User: How can a small helical binder cover a surface where greasy side chains sit among charged ones? Burying the first is usually favorable, while burying the second costs them their water. The target is a ClpX-type ZB domain-containing protein from Bradyrhizobium.

Target sequence: MKLPEIIRAAIQLSQANRTITFDQLNGLIETEKLEPEDIESLFAALRDAGINIVEAMNASPEVACSFCGKREPEILQLIAGAGGFICNECVQLCVGIIATQNPDWLDQHRQFLTTLPLEPKS

Starting minibinder: PFEPTKEQRSLIELHLLIAEKNGWSIFKFHRRLKENIRRAFGDKDAPDMIRVAVDAYYEMKRRQQ

Predicted structure:
């Protein structure tokens, strides 16, 4: 489906309430890769038509993970910083990235965990 | 050719992992990534970073099929 056809379909889907979800948008693309420019053009066209793109909704922006957008109870915990929040799931992903790029760090991290008063559940 | 810094690569890689774990569409991946690029690095490298990230997103999706 070509970009103008995708835009028309998205506008049609959103007419009742001026909103469309990311999942609805994804359902309109049948095949493929969209170039970054096509994605930008689609978002611009929807914005110009007054259409809001939502994630199935209602998380407050000030109390949600700055990376994945999840909030309680979908995740276990948010940790606050001066500029945002990070959730337990994104913390785990960060550990994976750091460990992959810094092999010695993983052993240091394991050693650090042994210093905490943690009780394994087995 | 654009060469992302270590910090730029880490931001992209984190969003790829989130997208993989949560089954994000390209639209959600692009929206979330662009917001965080602009917040962390401003607009200068955003188009180049987004192109690198979108290419990697589709490579990730191809491997899942």
């Amino acid at each position: 489906m070509k970009l103008p056809e995708i835009i028309r379909a998205a506008i049609q889907l959103s007419q009742a309430n001026r909103t469309i979800t990311f999942d609805q948008l994804n359902g309109l693309i049948e095949t493929e890769k969209l170039e970054p420019e096509d994605i930008e053009s689609l978002f611009a066209a929807l914005r110009d038509a007054g259409i809001n793109i939502v994630e199935a909704m209602n998380a407050s922006p000030e109390v949600a993970c700055s990376f994945c957008g999840k909030r309680e109870p979908e995740i276990l915990q948010l940790i606050a910083g001066a500029g945002g929040f990070i959730c337990n799931e994104c913390v785990q992903l960060c550990v994976g990235i750091i460990a992959t790029q810094n092999p010695d760090w993983l052993d240091q991290h394991r050693q650090f965990l042994t210093t905490l008063p943690l009780e394994p559940k087995s | 050719p654009f060469e992302p810094t270590k910090e730029q690569r880490s931001l992209i890689e984190l969003h790829l992992l989130i997208a993989e774990k949560n089954g994000w569409s390209i639209f959600k991946f692009h929206r979330r990534l662009k917001e965080n690029i602009r917040r962390a690095f401003g607009d200068k490298d955003a188009p180049d970073m987004i192109r690198v990230a979108v290419d990697a997103y589709y490579e990730m999706k191809r491997r899942q099929q």

Reply: The binder's first helix lies against target F67, L93 and I97, its second against target F22, I39 and F43, and its third beside target K33 to E37. All structures and binding effects here are computed, and only experiments could confirm them. Each candidate is compared with the reference, the best design so far.

User: Binder I18 touches target F67, C68, C90 and L93, while binder F27 sits among target F22, L25, N26, I29, L34, L42 and F43. What does I18->Y + F27->M do?

Reply: The pair is predicted to weaken binding. The complex cannot be placed reliably, so there are no new contacts to interpret, and neither substitution can be blamed alone.

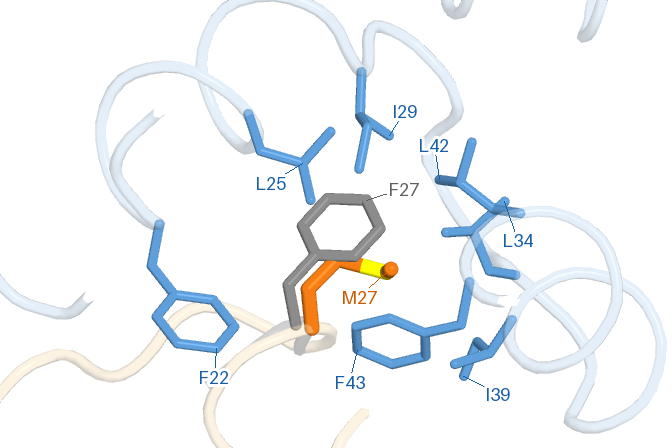
F27->M near target F22, L25, L42 and F43, with the old side chain gray, the new one orange and target residues blue. The close-ups each come from a single predicted structure, whose polar contacts are dashed; the text counts only contacts that most of the models share.

User: What about I26->V + K28->F? Binder I26 touches target I39, and binder K28 lies against target F22 while forming a salt bridge with E55.

Reply: Predicted binding is about the same. Valine still reaches target I39, which binder F27 now touches too, and the new phenylalanine meets target F22 and E55. Added nonpolar contact may offset the lost bridge, or the bridge may be worth little.

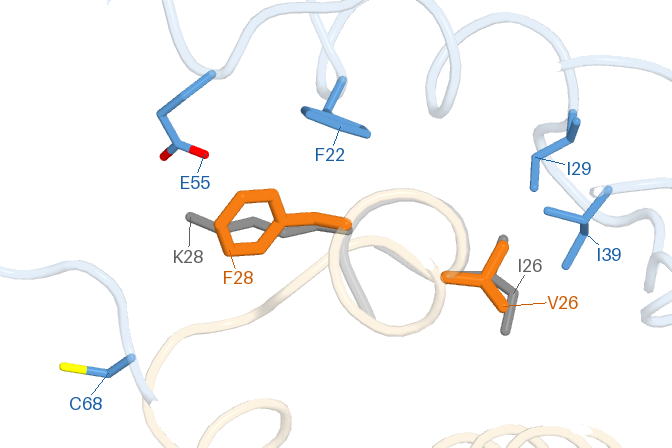
I26->V + K28->F with target F22, I29, I39 and E55.

User: Binder R31 rests on target F22. How does R31->Y fare?

Reply: It is a comparable predicted binder. The ring touches target F43 as well as F22, but that extra contact apparently adds little.

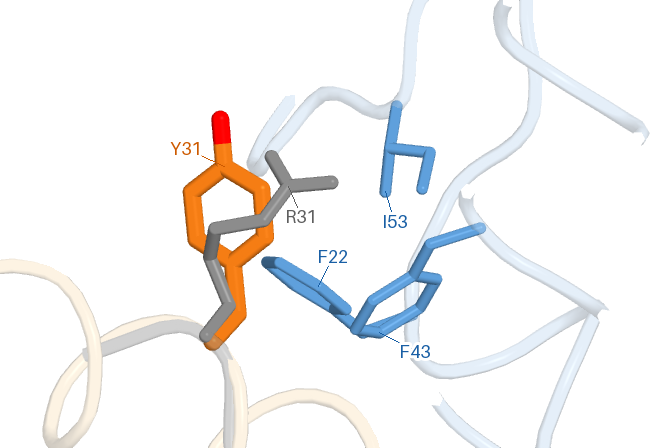
R31->Y beside target F22, F43 and I53.

User: And K28->E, reversing the charge that pairs with target E55 beside F22?

Reply: Predicted binding hardly moves. Glutamate keeps the contact with target F22 while sitting near the like-charged E55, which suggests that charge matters little at this position.

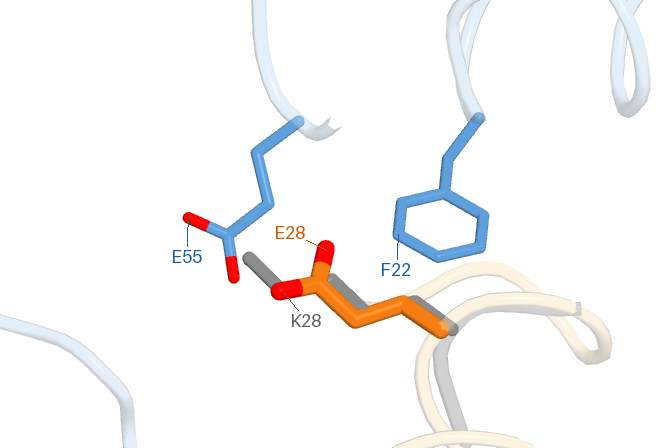
K28->E with target F22 and E55.

User: Binder N22 hydrogen-bonds to target K70. What follows from N22->Y?

Reply: This leaves predicted binding essentially unchanged. Tyrosine lies against target C68 and K70 and hydrogen-bonds to E89, perhaps an even trade of one polar partner for another.

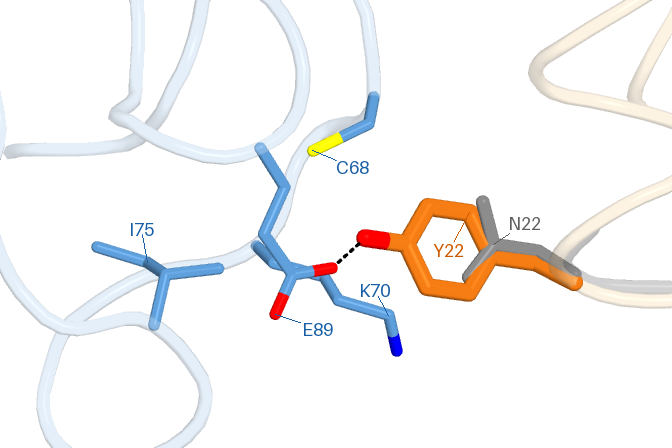
N22->Y among target C68, K70, I75 and E89.

User: Binder W24, in a loop, touches target C68, and binder K34 forms a salt bridge with target E40. What of W24->Y + K34->R?

Reply: The candidate is neither a better nor a poorer predicted binder. Tyrosine hydrogen-bonds to the backbone of target C68, but arginine finds no lasting partner, and binder H30 loses its hydrogen bond to target E40. The gain and losses may cancel.

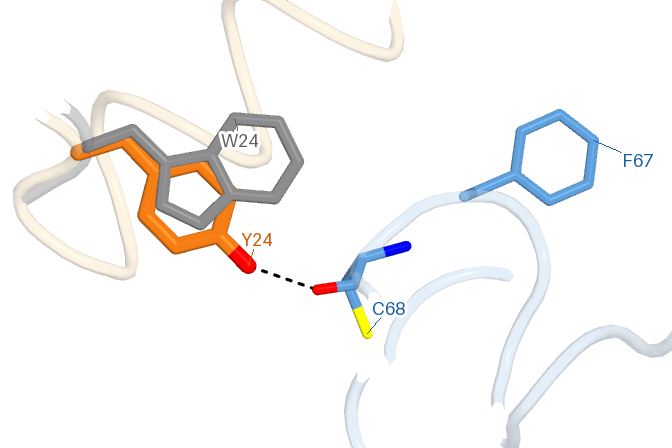
W24->Y next to target F67 and C68.

User: In the same loop, binder S25 touches target N26. Does S25->D matter?

Reply: It makes little predicted difference, so the starting design is still the reference. Aspartate hydrogen-bonds to target N26 but approaches target D23, and binder D55 now sits near target E35. Repulsion between these acids could offset the new bond.

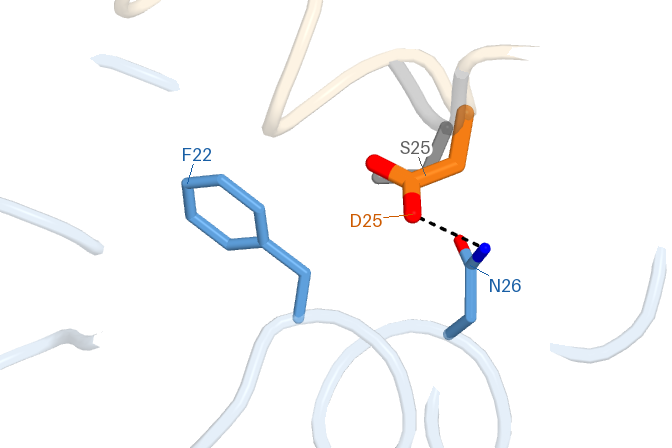
S25->D with target F22 and N26.

User: Binder F27 occupies the hydrophobic pocket around target L25, L42 and F43, and binder K28 spans target F22 and E55. What about F27->L + K28->L?

Reply: Together they are predicted to strengthen binding, and this becomes the reference. Binder L27 keeps most of the pocket contacts, leaving target L34 and reaching I39. Binder L28 touches target F22 and E55 without a salt bridge, and binder S25 gains a hydrogen bond to target N26. Leucine may fit the pocket more comfortably than a flat ring, though the credit cannot be divided between the substitutions.

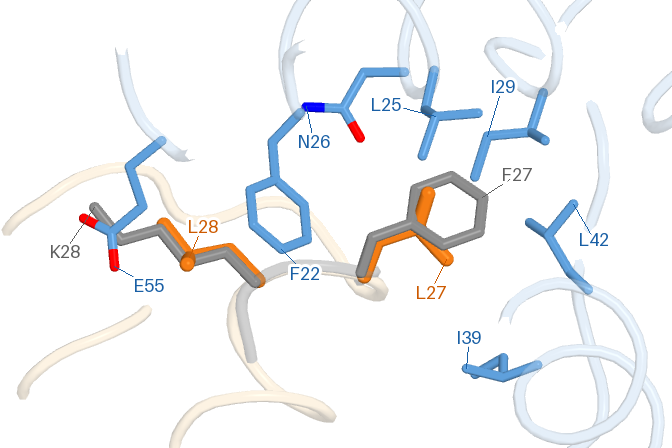
F27->L + K28->L against target F22, L25, I39, L42 and E55.

User: On the third helix, binder V54 touches target P36. What happens with V54->N?

Reply: It is a better predicted binder and is carried forward. Asparagine stays against target P36 and adds a hydrogen bond to the backbone of target L34. Among nearby shifts, binder D55 gains a salt bridge with target K33. A short amide plausibly suits this loop, whose backbone offers polar partners.

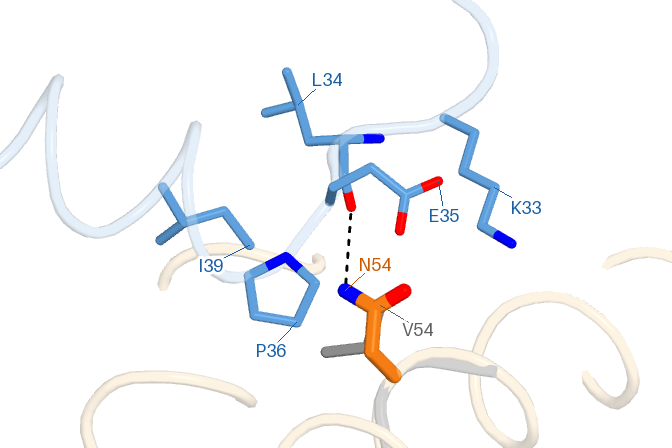
V54->N beside target K33, L34, E35 and P36.

User: Binder R32 forms a salt bridge with target E55. How does R32->W compare?

Reply: It is predicted to weaken binding greatly. Tryptophan lies against target F67, C90 and L93 instead, and binder L28 also loses touch with target E55. Beyond removing the bridge, the large ring may intrude on a patch that the first helix already uses.

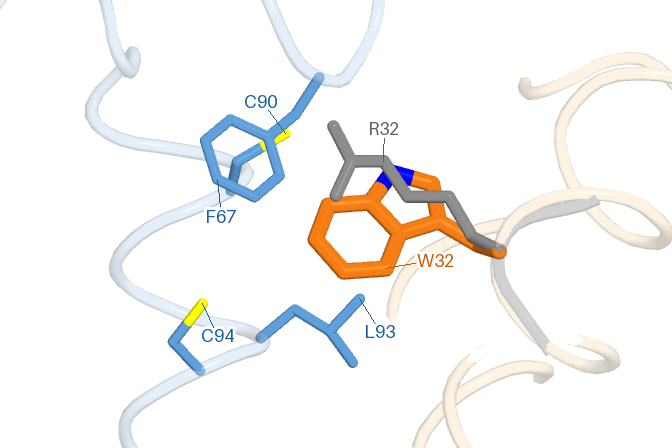
R32->W with target F67, C90, L93 and C94, the old binder overlaid on the new pose.

User: Binder L27 sits in the pocket by target F22, while binder H30 touches target P36, I39 and F43 and hydrogen-bonds to E40. What does L27->F + H30->Y give?

Reply: A far poorer predicted binder. Phenylalanine resumes its original contacts, tyrosine keeps histidine's partners, and binder K34 loses some contact with target E40. These small changes don't explain so large a drop, although two bigger rings might crowd each other.

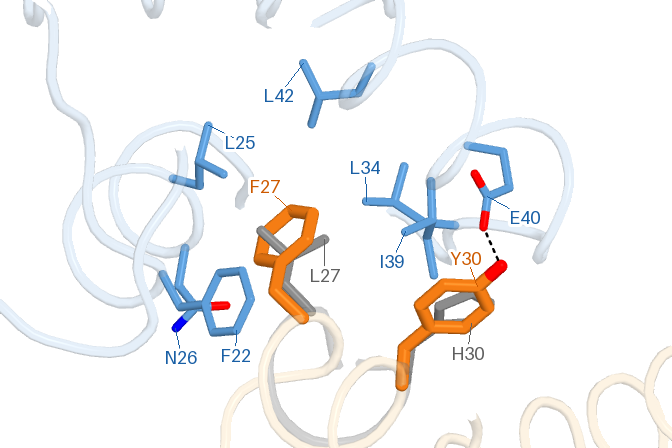
L27->F + H30->Y among target F22, L25, I39, E40 and L42.

User: Binder N22 hydrogen-bonds to target K70, and binder R39 to the backbone of target G83. What about N22->Y + R39->K?

Reply: This pair is predicted to weaken binding. Tyrosine touches target C68 and K70, while lysine has no consistent partner, and gains elsewhere, including a salt bridge from binder K21 to target E89, don't compensate. Since N22->Y alone is neutral on an earlier reference, losing arginine's backbone bond is the likelier cause.

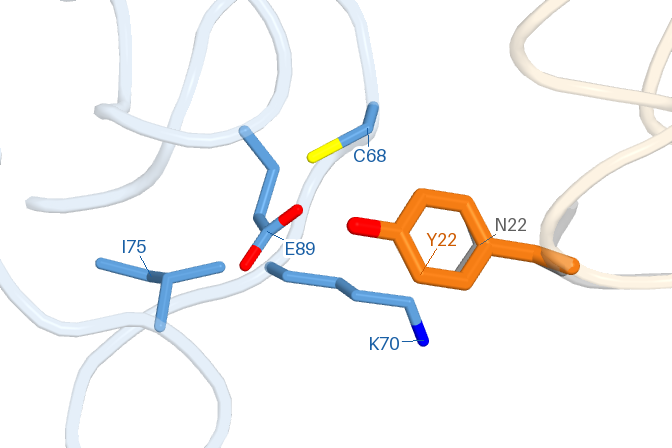
N22->Y near target C68, K70, I75 and E89.

User: And W24->M, where the binder's tryptophan touches target C68?

Reply: Methionine is predicted to strengthen binding and joins the reference. It keeps that contact, while binder R31 gains target F43 and binder R32 gains target F67. A slim, flexible side chain may let the second helix settle closer than an aromatic ring does.

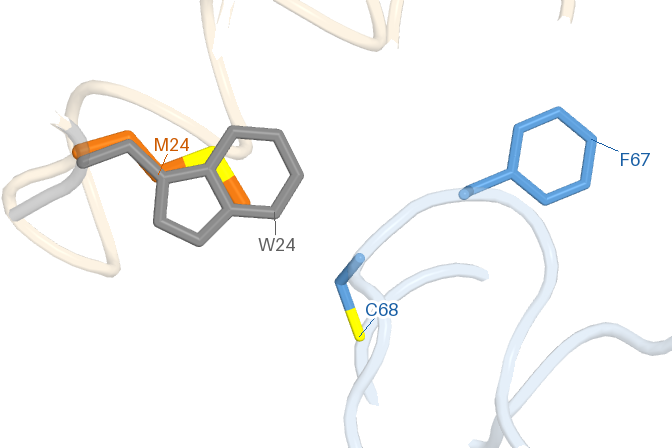
W24->M beside target F67 and C68.

User: Binder L14 nestles among target F67, L93, C94 and I97. What is the effect of L14->R?

Reply: The result is a poorer predicted binder. Arginine makes no lasting contact, and binder E13, H15 and L17 lose target I97, F67 and L93, respectively. This greasy patch probably cannot repay the cost of burying a charge, so the helix loosens.

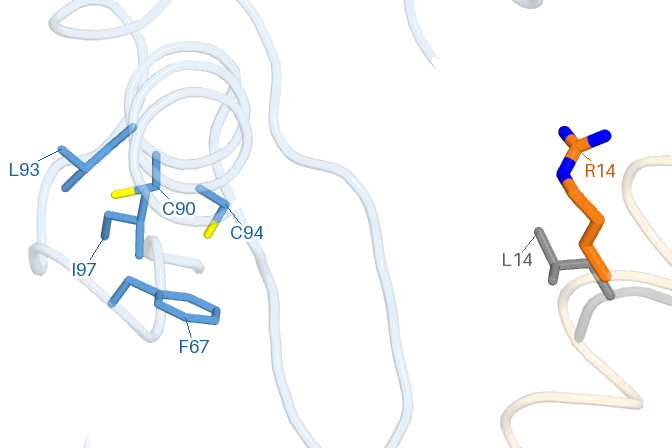
L14->R with target F67, L93, C94 and I97.

User: Binder N54 touches target P36 and bonds to the backbone of target L34. How about N54->R?

Reply: It is predicted to weaken binding sharply. Arginine keeps both interactions and adds a salt bridge with target E35, but binder D55 loses its bridge with target K33, and binder I26 and L27 lose target I39 and N26, respectively. Much longer than valine or asparagine, it may push the neighboring interface out of position.

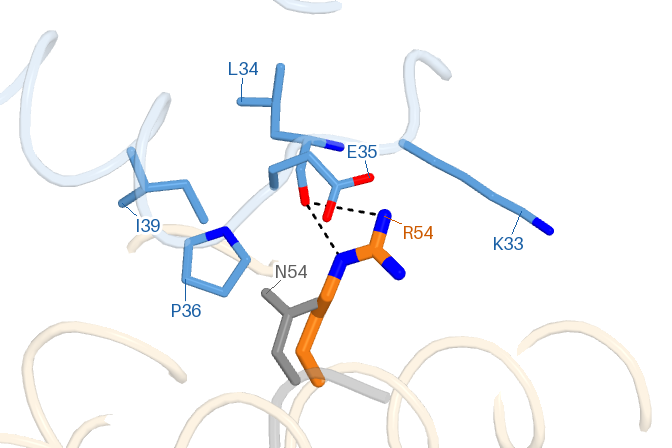
N54->R beside target K33, L34, E35 and P36.

User: Binder A46, on the third helix, has no regular contact with the target. What does A46->V do?

Reply: It gives a better predicted binder, which becomes the reference. Valine doesn't engage the target either, but binder R32 gains a hydrogen bond to the backbone of target C68, and binder D55 is no longer close to target E35. The effect is presumably indirect, perhaps through how the binder's helices fit together.

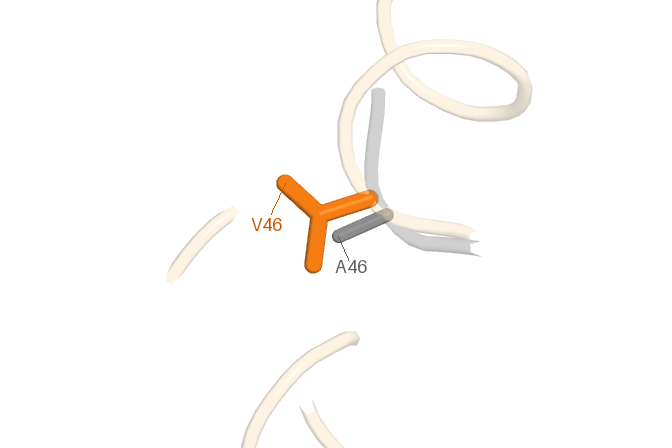
A46->V, with no target residue near enough to be drawn.

User: Binder I26 rests against target I39. What comes of I26->L?

Reply: The substitution is predicted to weaken binding. Leucine still touches target I39, and the binder backbone at 26 and 27 hydrogen-bonds to target N26. However, binder L27 loses target F22 and L42, and binder M24 loses target C68. Since valine is tolerated alongside K28->F, branching next to the backbone may help position these neighbors.

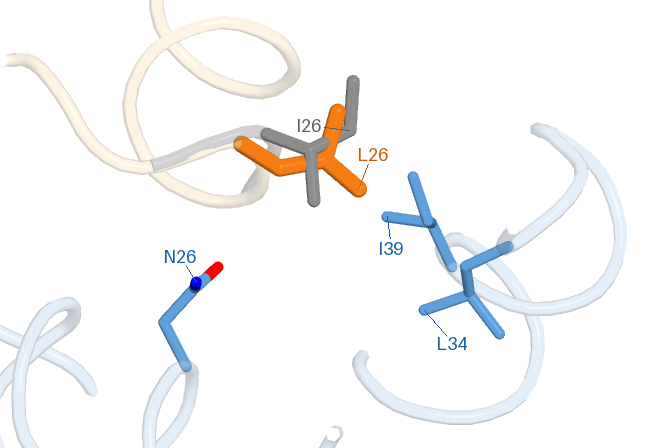
I26->L with target N26, L34 and I39.

User: Which design comes out best overall?

Reply: The one carrying W24->M + F27->L + K28->L + A46->V + V54->N. It is a far better predicted binder than the start, and its interface is modelled with confidence.

Final sequence: PFEPTKEQRSLIELHLLIAEKNGMSILLFHRRLKENIRRAFGDKDVPDMIRVANDAYYEMKRRQQ

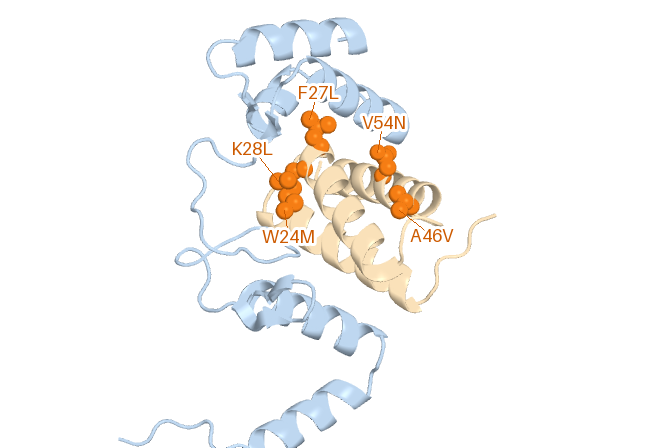
The whole final complex, with the target pale blue, the binder pale orange and side chains that differ from the start as orange spheres.

User: What does this target want from a binder?

Reply: The predictions favor aliphatic side chains on two hydrophobic patches. Binder L14, L17 and I18 cover the one around target F67 and L93, with a slim M24 nearby. Binder I26, L27 and L28 cover the one around target F22 and I39, although the benefit of those two leucines appears only as a pair.

Around the patches, the predictions favor polar groups that reach the target's backbone: binder N54 to target L34, binder R39 to target G83, and binder R32 to target C68, alongside its salt bridge with target E55. Binder H30 bonds to target E40, and valine at binder position 46 seems to help indirectly.

They argue against arginine at binder position 14 or 54, tryptophan at 32, leucine at 26, larger rings at 27 and 30 together, and probably lysine at 39. An added hydrogen bond or salt bridge can accompany weaker predicted binding when neighboring contacts are lost, so each substitution is best judged across the whole interface.